Nanobody variants against a DUF3168 domain-containing protein

The target was a DUF3168 domain-containing protein from Alphaproteobacteria.

Target sequence: MEEELLALLSGAVAWRVSWGALGEDDSLPRAAIYRQGGERDHTMRGPAGMTSRVQIDCYGKTFAEAIGASRALRQALEGYRGGVILGAFLKSVRDDLPEDVGPLRRVSMIFSVVHRD

Starting nanobody, numbered sequentially along the chain: QVQLVESGGGLVQAGGSLRLSCAASGRTSRISIMGWFRRAPGKEREFVATIFTFGDYIFYTDSVKGRFTISRDHAKNTVSLQMNSLRPEDTAVYYCAALEPVYRGGGLGIEYYWGQGTRVTVSA

The predicted pose of the binder on its target:
């Protein structure tokens, strides 16, 4: 799931997306993906897949840049069905306060990603 | 480790068509996405069209939807961009790109491979 999600989002924008923070990448806009948790999806046919809570943090120099980054990734992800990803559903959006990220602006999204593995 | 060679650029009048081609060579088995990016004079690079090797999923930037078509020949590791109904705003250097997921620095990132670019000029 991780490699497919990263490739999908990276192919939909002209700027950096990574799974986790990759050290010295200070470019803007950028986004980082984190798994917050997951549950095995139990169906009438037995365990078929998982639902993962996925956080996507979008960074910008301005709030407008961070919002723009978040909207681009949301648009790509919400329309995608393929590979092991069966669907993705936006659960929340949060605008982070400046003291949480220093001089940067951050918009955080939480998705429920339904997938096989 | 991946080399990309573009072809098919040139000068064309508005309303005309061009077909760009990109051949990938080297260690191509781990490439997840191929596609086209462009840089117009004085502008930042933008994505144009990308195609996922897994599942054949395709993205287009809004300004080219309905006019441009990306396609891939898996056997030849070639990606093509058919550009129809060209406008002066499409004038740019077009770059072929290939994206590979890689583990580095304790995380998962993307390694980008770029061609040298092919110029497309659309005259009024």
């Amino acid at each position: 799931m991780e490699e497919e999600l990263l490739a999908l989002l990276s192919g939909a924008v002209a700027w950096r997306v990574s799974w986790g923070a990759l050290g010295e990448d200070d470019s803007l806009p950028r986004a980082a993906i984190y798994r917050q948790g997951g549950e095995r999806d139990h169906t009438m046919r037995g365990p078929a897949g998982m639902t993962s809570r996925v956080q996507i943090d979008c960074y910008g120099k301005t709030f407008a840049e961070a919002i723009g980054a978040s909207r681009a990734l949301r648009q790509a992800l919400e329309g995608y069905r393929g590979g092991v990803i069966l669907g993705a559903f936006l659960k929340s959006v949060r605008d982070d306060l400046p003291e949480d990220v220093g001089p940067l602006r951050r918009v955080s999204m939480i998705f429920s990603v339904v997938h096989r593995d | 480790q991946v080399q990309l060679v573009e072809s098919g650029g040139g000068l064309v009048q508005a309303g005309g068509s061009l077909r760009l081609s990109c051949a990938a060579s080297g260690r191509t088995s781990r490439i997840s996405i191929m596609g086209w990016f462009r840089r117009a004079p004085g502008k930042e690079r933008e994505f144009v069209a990308t195609i996922f090797t897994f599942g054949d999923y395709i993205f287009y930037t809004d300004s080219v939807k309905g006019r441009f078509t990306i396609s891939r020949d898996h056997a030849k590791n070639t990606v093509s961009l058919q550009m129809n109904s060209l406008r002066p705003e499409d004038t740019a250097v077009y770059y072929c790109a290939a994206l590979e997921p890689v583990y580095r620095g304790g995380g998962l990132g993307i390694e980008y491979y770029w061609g040298q670019g092919t110029r497309v000029t659309v005259s009024a």

All structures and binding outcomes here were computed, and none was measured.

Round 1 compared S32T+Y57D with the starting design, and the prediction was negative for binding. In the binder's CDR2, Y57 had rested against target L8, G79 and Y80 and hydrogen-bonded to the backbone of G79 and Y80, while S32 in CDR1 only grazed target A7. The variant could not be placed reliably on the target. Trading an aromatic ring for a short, charged side chain was the likelier cause, though the mutations were not separated.

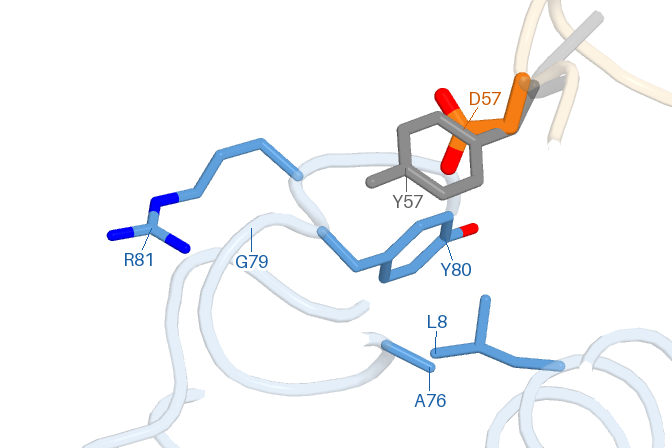
Y57D near target L8, G79 and Y80, with the variant laid onto the earlier design's pose, the old side chain gray, the new one orange and target residues blue. Here and below, any dashes link polar atoms that lie close in one sampled model; the description keeps to bonds found in a majority of the models.

In round 2, introducing F52L gave much tighter predicted binding. The CDR2 phenylalanine had touched target A7, L8 and Y80, and leucine kept L8 and Y80. Elsewhere, binder I33, F54 and F59 gained contacts with target S10, A7 and G11, respectively. The smaller hydrophobic side chain may have let its neighbours settle closer to the target helix. F52L was carried forward.

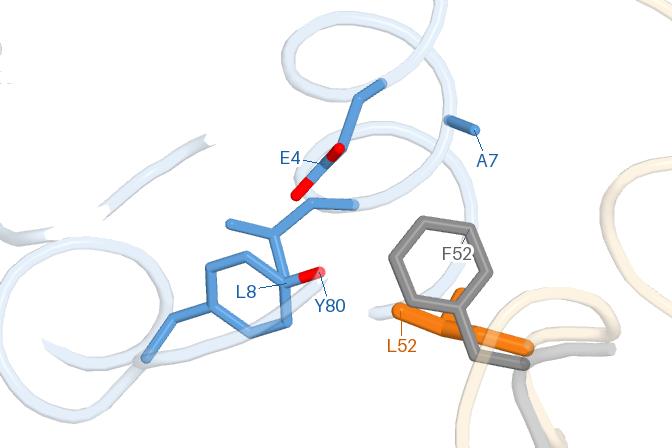
F52L beside target E4, A7, L8 and Y80.

In round 3, modelled binding for L52F+Y57T was weaker than for the best design so far. Restoring phenylalanine cost the contacts of binder I33 with target S10 and binder F54 with target A7. T57 only brushed target Y80, without the tyrosine's packing on L8 or its hydrogen bond to the G79 backbone. The reversal at 52 could explain the decline alone, leaving the cost of Y57T uncertain.

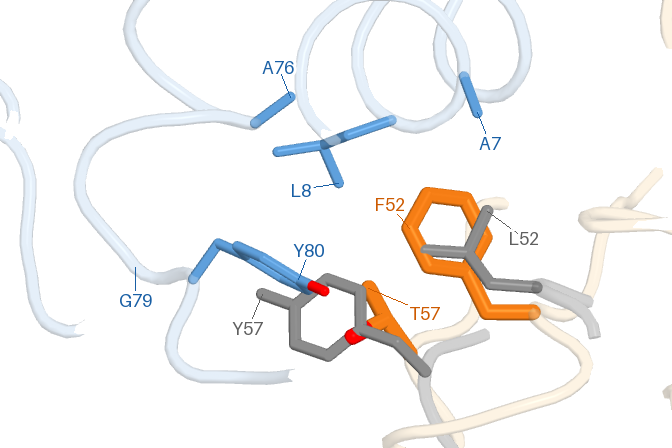
L52F+Y57T with target A7, L8, G79 and Y80.

Round 4 put F59L on the binder, and predicted binding went up. In CDR2, F59 had reached target L8, G11, A12 and A76, whereas leucine touched just L8 and A12. Binder framework residue F47 gained target V13, and binder I33 lost target S10. A compact side chain seemed to fit this helical surface better despite covering less of it. F59L joined F52L in the best design so far.

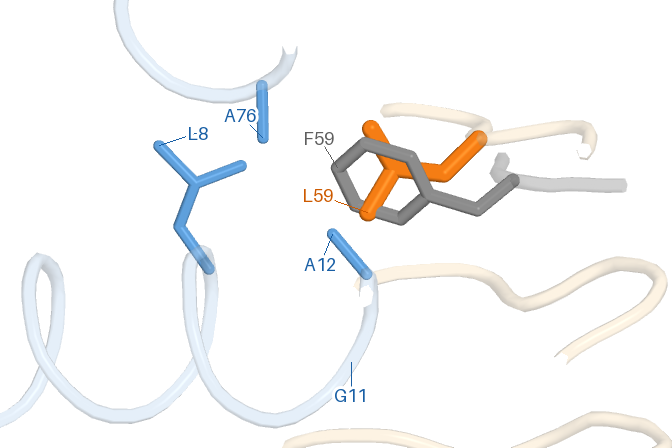
F59L among target L8, G11, A12 and A76.

In round 5, F54L+G107N left predicted affinity about the same. Binder position 54 exchanged its contact with target E4 for one with G83. In CDR3, G107 had skimmed target W19 and L22, and asparagine formed a hydrogen bond to the target A21 backbone. These changes were either minor or cancelled each other, and neither was kept.

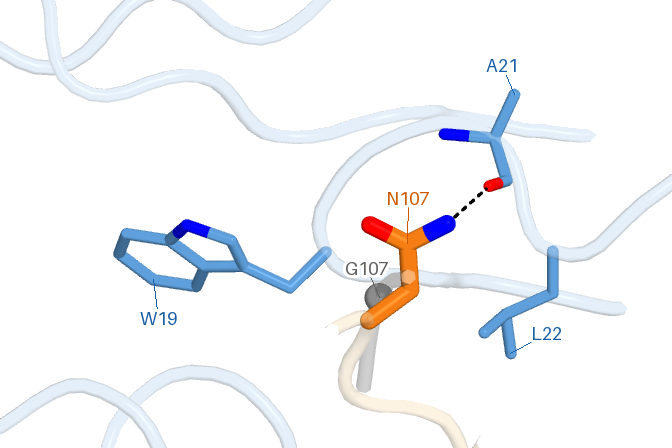
G107N near target W19, A21 and L22.

In round 6, once G55N+L108I was in the sequence, computed affinity was higher. Binder G55 had no lasting target contact, but asparagine hydrogen-bonded to target Y80. In CDR3, I108 kept the leucine's packing on target L6 and W19 and its backbone-to-backbone hydrogen bond with W19, while giving up E2 and E3. Binder F47 and L59 both gained target G11, and binder P101 lost target E3. The new hydrogen bond or the reshaped hydrophobic contact could have been responsible. Both mutations were carried forward.

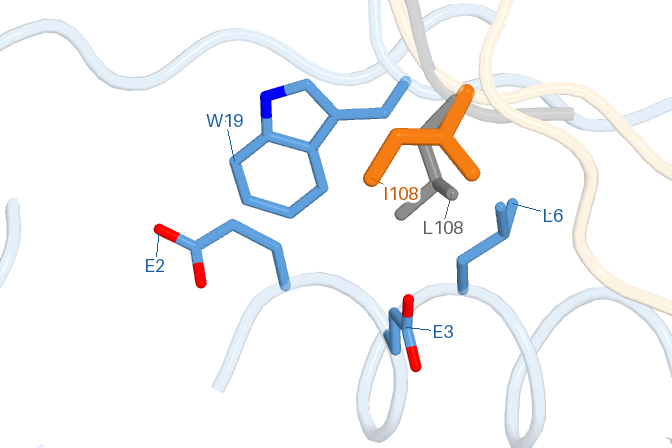
L108I with target E2, E3, L6 and W19.

Round 7 set Y112L against the best design so far, and the computed result was negative for binding. The CDR3 tyrosine had lain against target R16, which leucine hardly reached. An aromatic ring offers arginine a broad face to rest on, and losing it probably explained the drop. Y112 stayed.

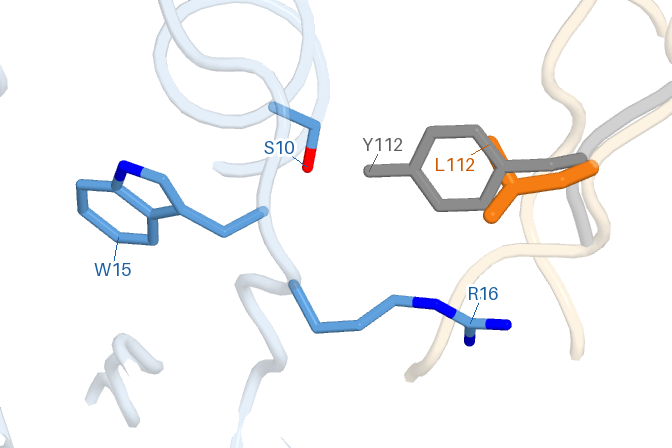
Y112L near target S10, W15 and R16.

In round 8, introducing S32A held predicted binding steady. Serine and alanine alike made only glancing contact with target A7, although binder F47 lost target G11. The hydroxyl appeared dispensable at this marginal position. The mutation was not kept.

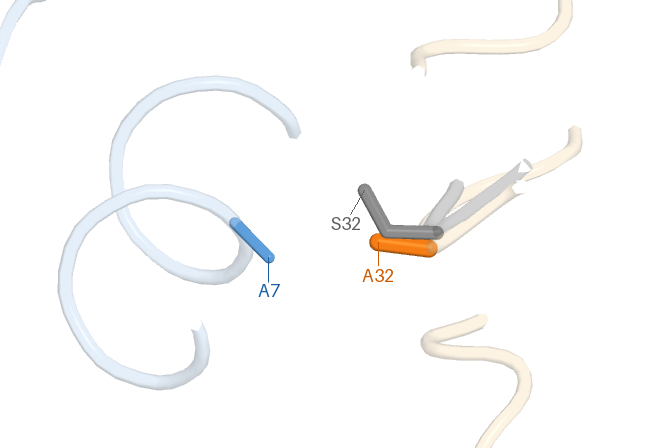
S32A beside target A7.

In round 9, predicted binding strength for T50E was far lower than for the best design so far. Binder T50, in CDR2, had sat against target G11 and hydrogen-bonded to its backbone. No dependable binding arrangement emerged for the variant. Glycine lets a partner come very close to the main chain, so there was probably neither room for a long glutamate nor anything to offset its charge.

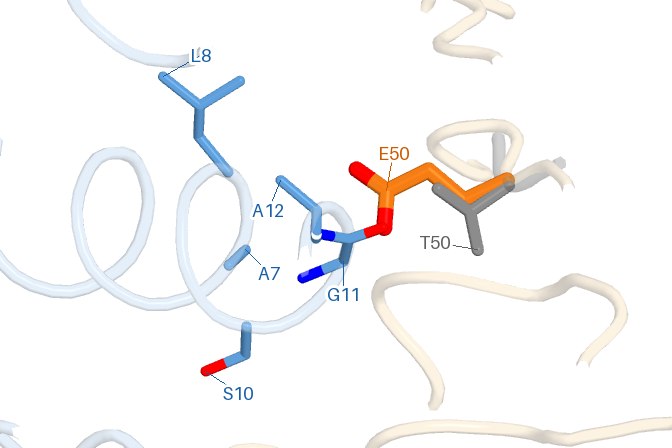
T50E near target S10, G11 and A12, with the variant laid onto the earlier design's pose.

Round 10 placed T50V+L99V on the binder, and modelled binding fell sharply. V50 still touched target G11 but had no hydroxyl for the hydrogen bond. In CDR3, shortening L99 removed its packing on target S10. Binder F47 also lost target G11 and V13, and binder R104 lost its salt bridge to target E24, while binder F54 gained target E3 and A7. Valine is close to threonine in shape, which made the missing hydroxyl a plausible cause, but L99V could have contributed.

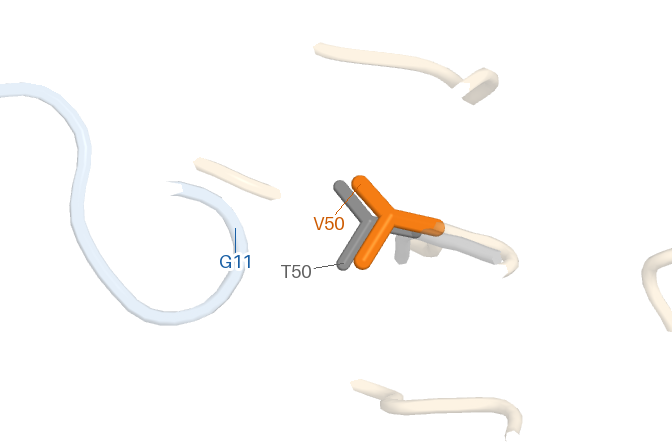
T50V beside target G11.

In round 11, F54N+L59W compromised predicted affinity. N54 kept little of the phenylalanine's contact with target E4. W59 touched target A12 and A76 but gave up L8 and G11. Binder F47 lost target G11 too, while binder L52 gained target A7. The result agreed with a preference for leucine over a bulky ring at 59, though the change at 54 may have shared the cost.

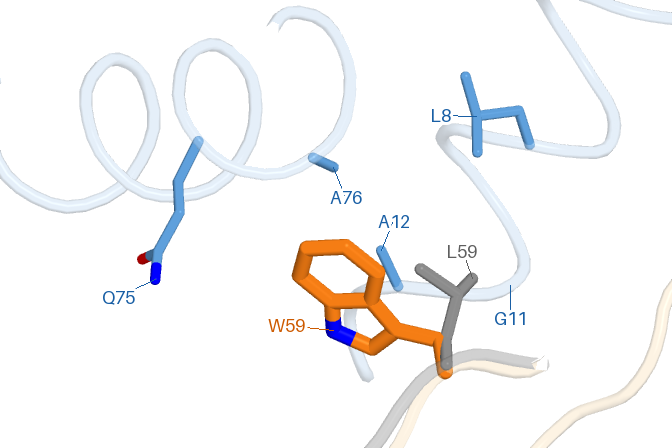
L59W among target L8, G11, A12 and A76.

In round 12, with N55I in the sequence, expected affinity was essentially unchanged. The hydrogen bond to target Y80 gave way to packing against Y80, G82 and G83, and binder F54 gained target A7. Nonpolar contact with this target loop apparently served about as well as the polar one. N55 was retained.

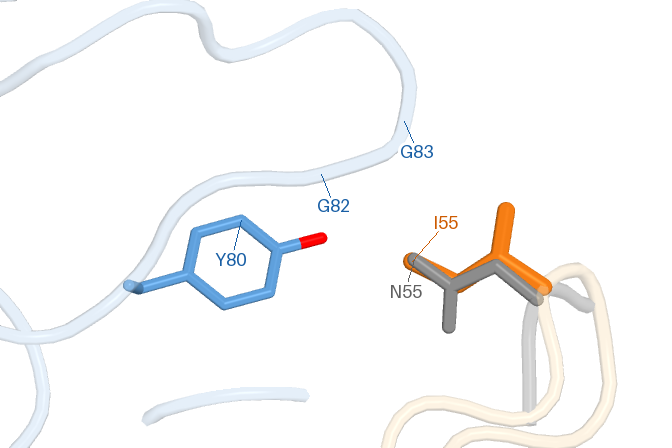
N55I with target Y80, G82 and G83.

Round 13 compared Y57H with the best design so far, and the prediction was flat for binding. Histidine stayed against target Y80 but lost L8 and the hydrogen bond to the G79 backbone. The contact of binder F47 with target G11 and the salt bridge from binder R104 to target E24 also went. A ring against Y80 may therefore have been the main need at 57, one that aspartate and threonine could not meet. Y57 was retained.

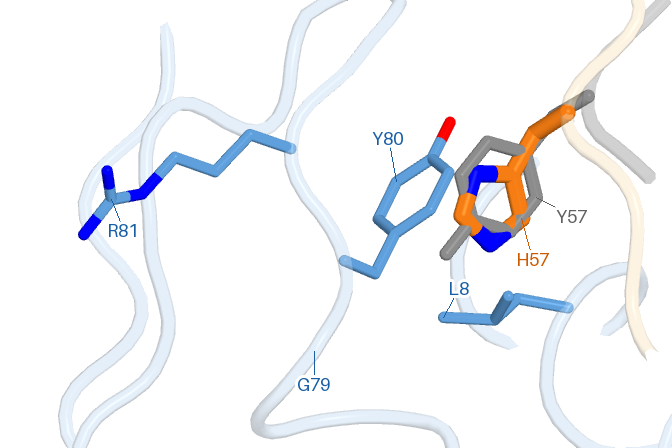
Y57H near target L8, G79, Y80 and R81.

In round 14, introducing G109T made no clear difference to computed binding. The CDR3 glycine had lightly touched target L6, S18 and L22. Threonine packed against target L22 and hydrogen-bonded to R16, while binder R104 lost its salt bridge to target E24. The gains and the loss may have balanced, and G109 stayed.

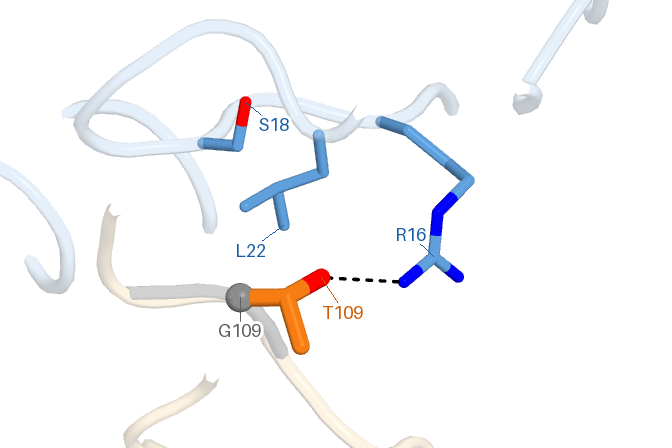
G109T with target R16, S18 and L22.

In round 15, modelled binding for R30S was level with the best design so far. Neither side chain at this CDR1 position made sustained contact with the target, which probably explained the indifference. Binder I108 picked up target E3 without evident benefit. The mutation was not kept.

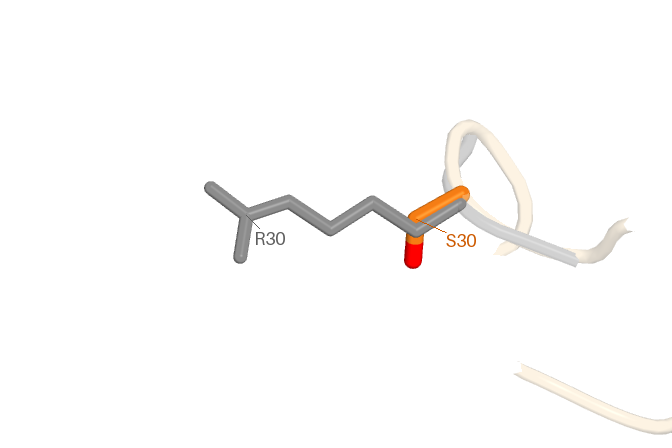
R30S, with no target residue close enough to be drawn.

Round 16 put T50L+L99G on the binder, and predicted binding dropped steeply. L50 touched target G11 and A12 without the hydrogen bond to the G11 backbone, and G99 no longer reached target S10. Binder F37, L52 and L59 gained target V13, A7 and A76, respectively, but binder F47 lost target V13, L59 lost target L8, and Y57 lost its bond to target G79. The larger residue at 50 may have shifted the interface, although its effect could not be separated from that of L99G.

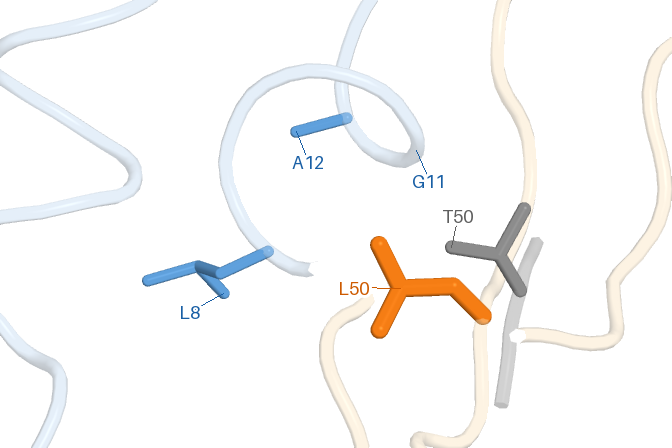
T50L beside target L8, G11 and A12.

In round 17, L59F+I108Y reduced computed affinity. F59 added target A76, but it had already fared worse than leucine in round 4. Y108 kept the packing and backbone hydrogen bond with target W19 but lost L6. Among other shifts, binder Y57 lost target L8, binder Y103 lost its hydrogen bond to target E3, and binder R104 came near the similarly charged target R16. Either larger ring could have disturbed the fit, and neither was kept.

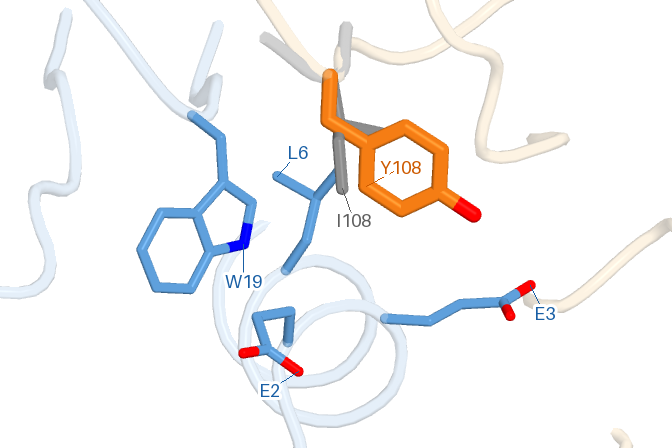
I108Y with target E2, E3, L6 and W19.

The best design overall carried F52L+G55N+F59L+L108I. It was predicted to bind far better than the start, with a confidently modelled interface.

Final sequence: QVQLVESGGGLVQAGGSLRLSCAASGRTSRISIMGWFRRAPGKEREFVATILTFNDYILYTDSVKGRFTISRDHAKNTVSLQMNSLRPEDTAVYYCAALEPVYRGGGIGIEYYWGQGTRVTVSA

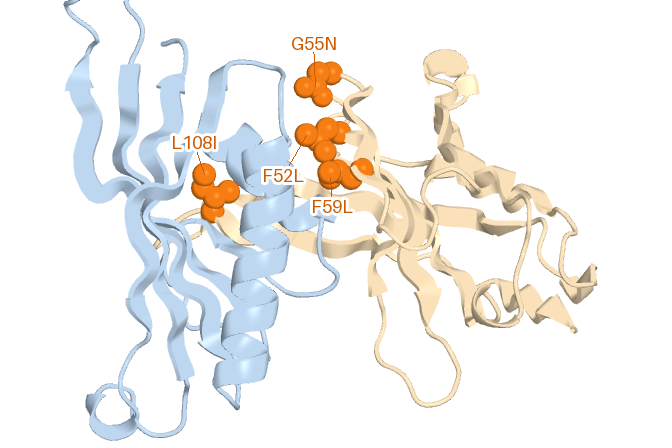
The whole final complex, with the target pale blue, the binder pale orange and the side chains that differ from the start as orange spheres.

The predictions favored a close, largely hydrophobic fit along the target helix from L6 to A12. Leucine did better than phenylalanine at binder positions 52 and 59, both against target L8, with the larger gain at 52. Binder I33, F47, L99 and I110 covered more of that helix, and F37 met target A14 just beyond it. At 50, the favored residue was threonine, small and able to hydrogen-bond to the target G11 backbone. Every variant that replaced it fared far worse.

Around that core, the predictions favored a ring at 57 against target Y80, tyrosine at 112 against target R16, and an aliphatic residue at 108 that reached both target L6 and W19 while pairing with the W19 backbone. Binder positions 30, 32, 55 and 109 tolerated the single mutations tried, and the salt bridge from binder R104 to target E24 appeared dispensable. The results argued against a charged residue at 50, bulky aromatics at 52 and 59, and loss of the ring at 112. From paired mutations only, they also cautioned against nonpolar residues at 50, short polar ones at 57, a shortened side chain at 99 and tyrosine at 108.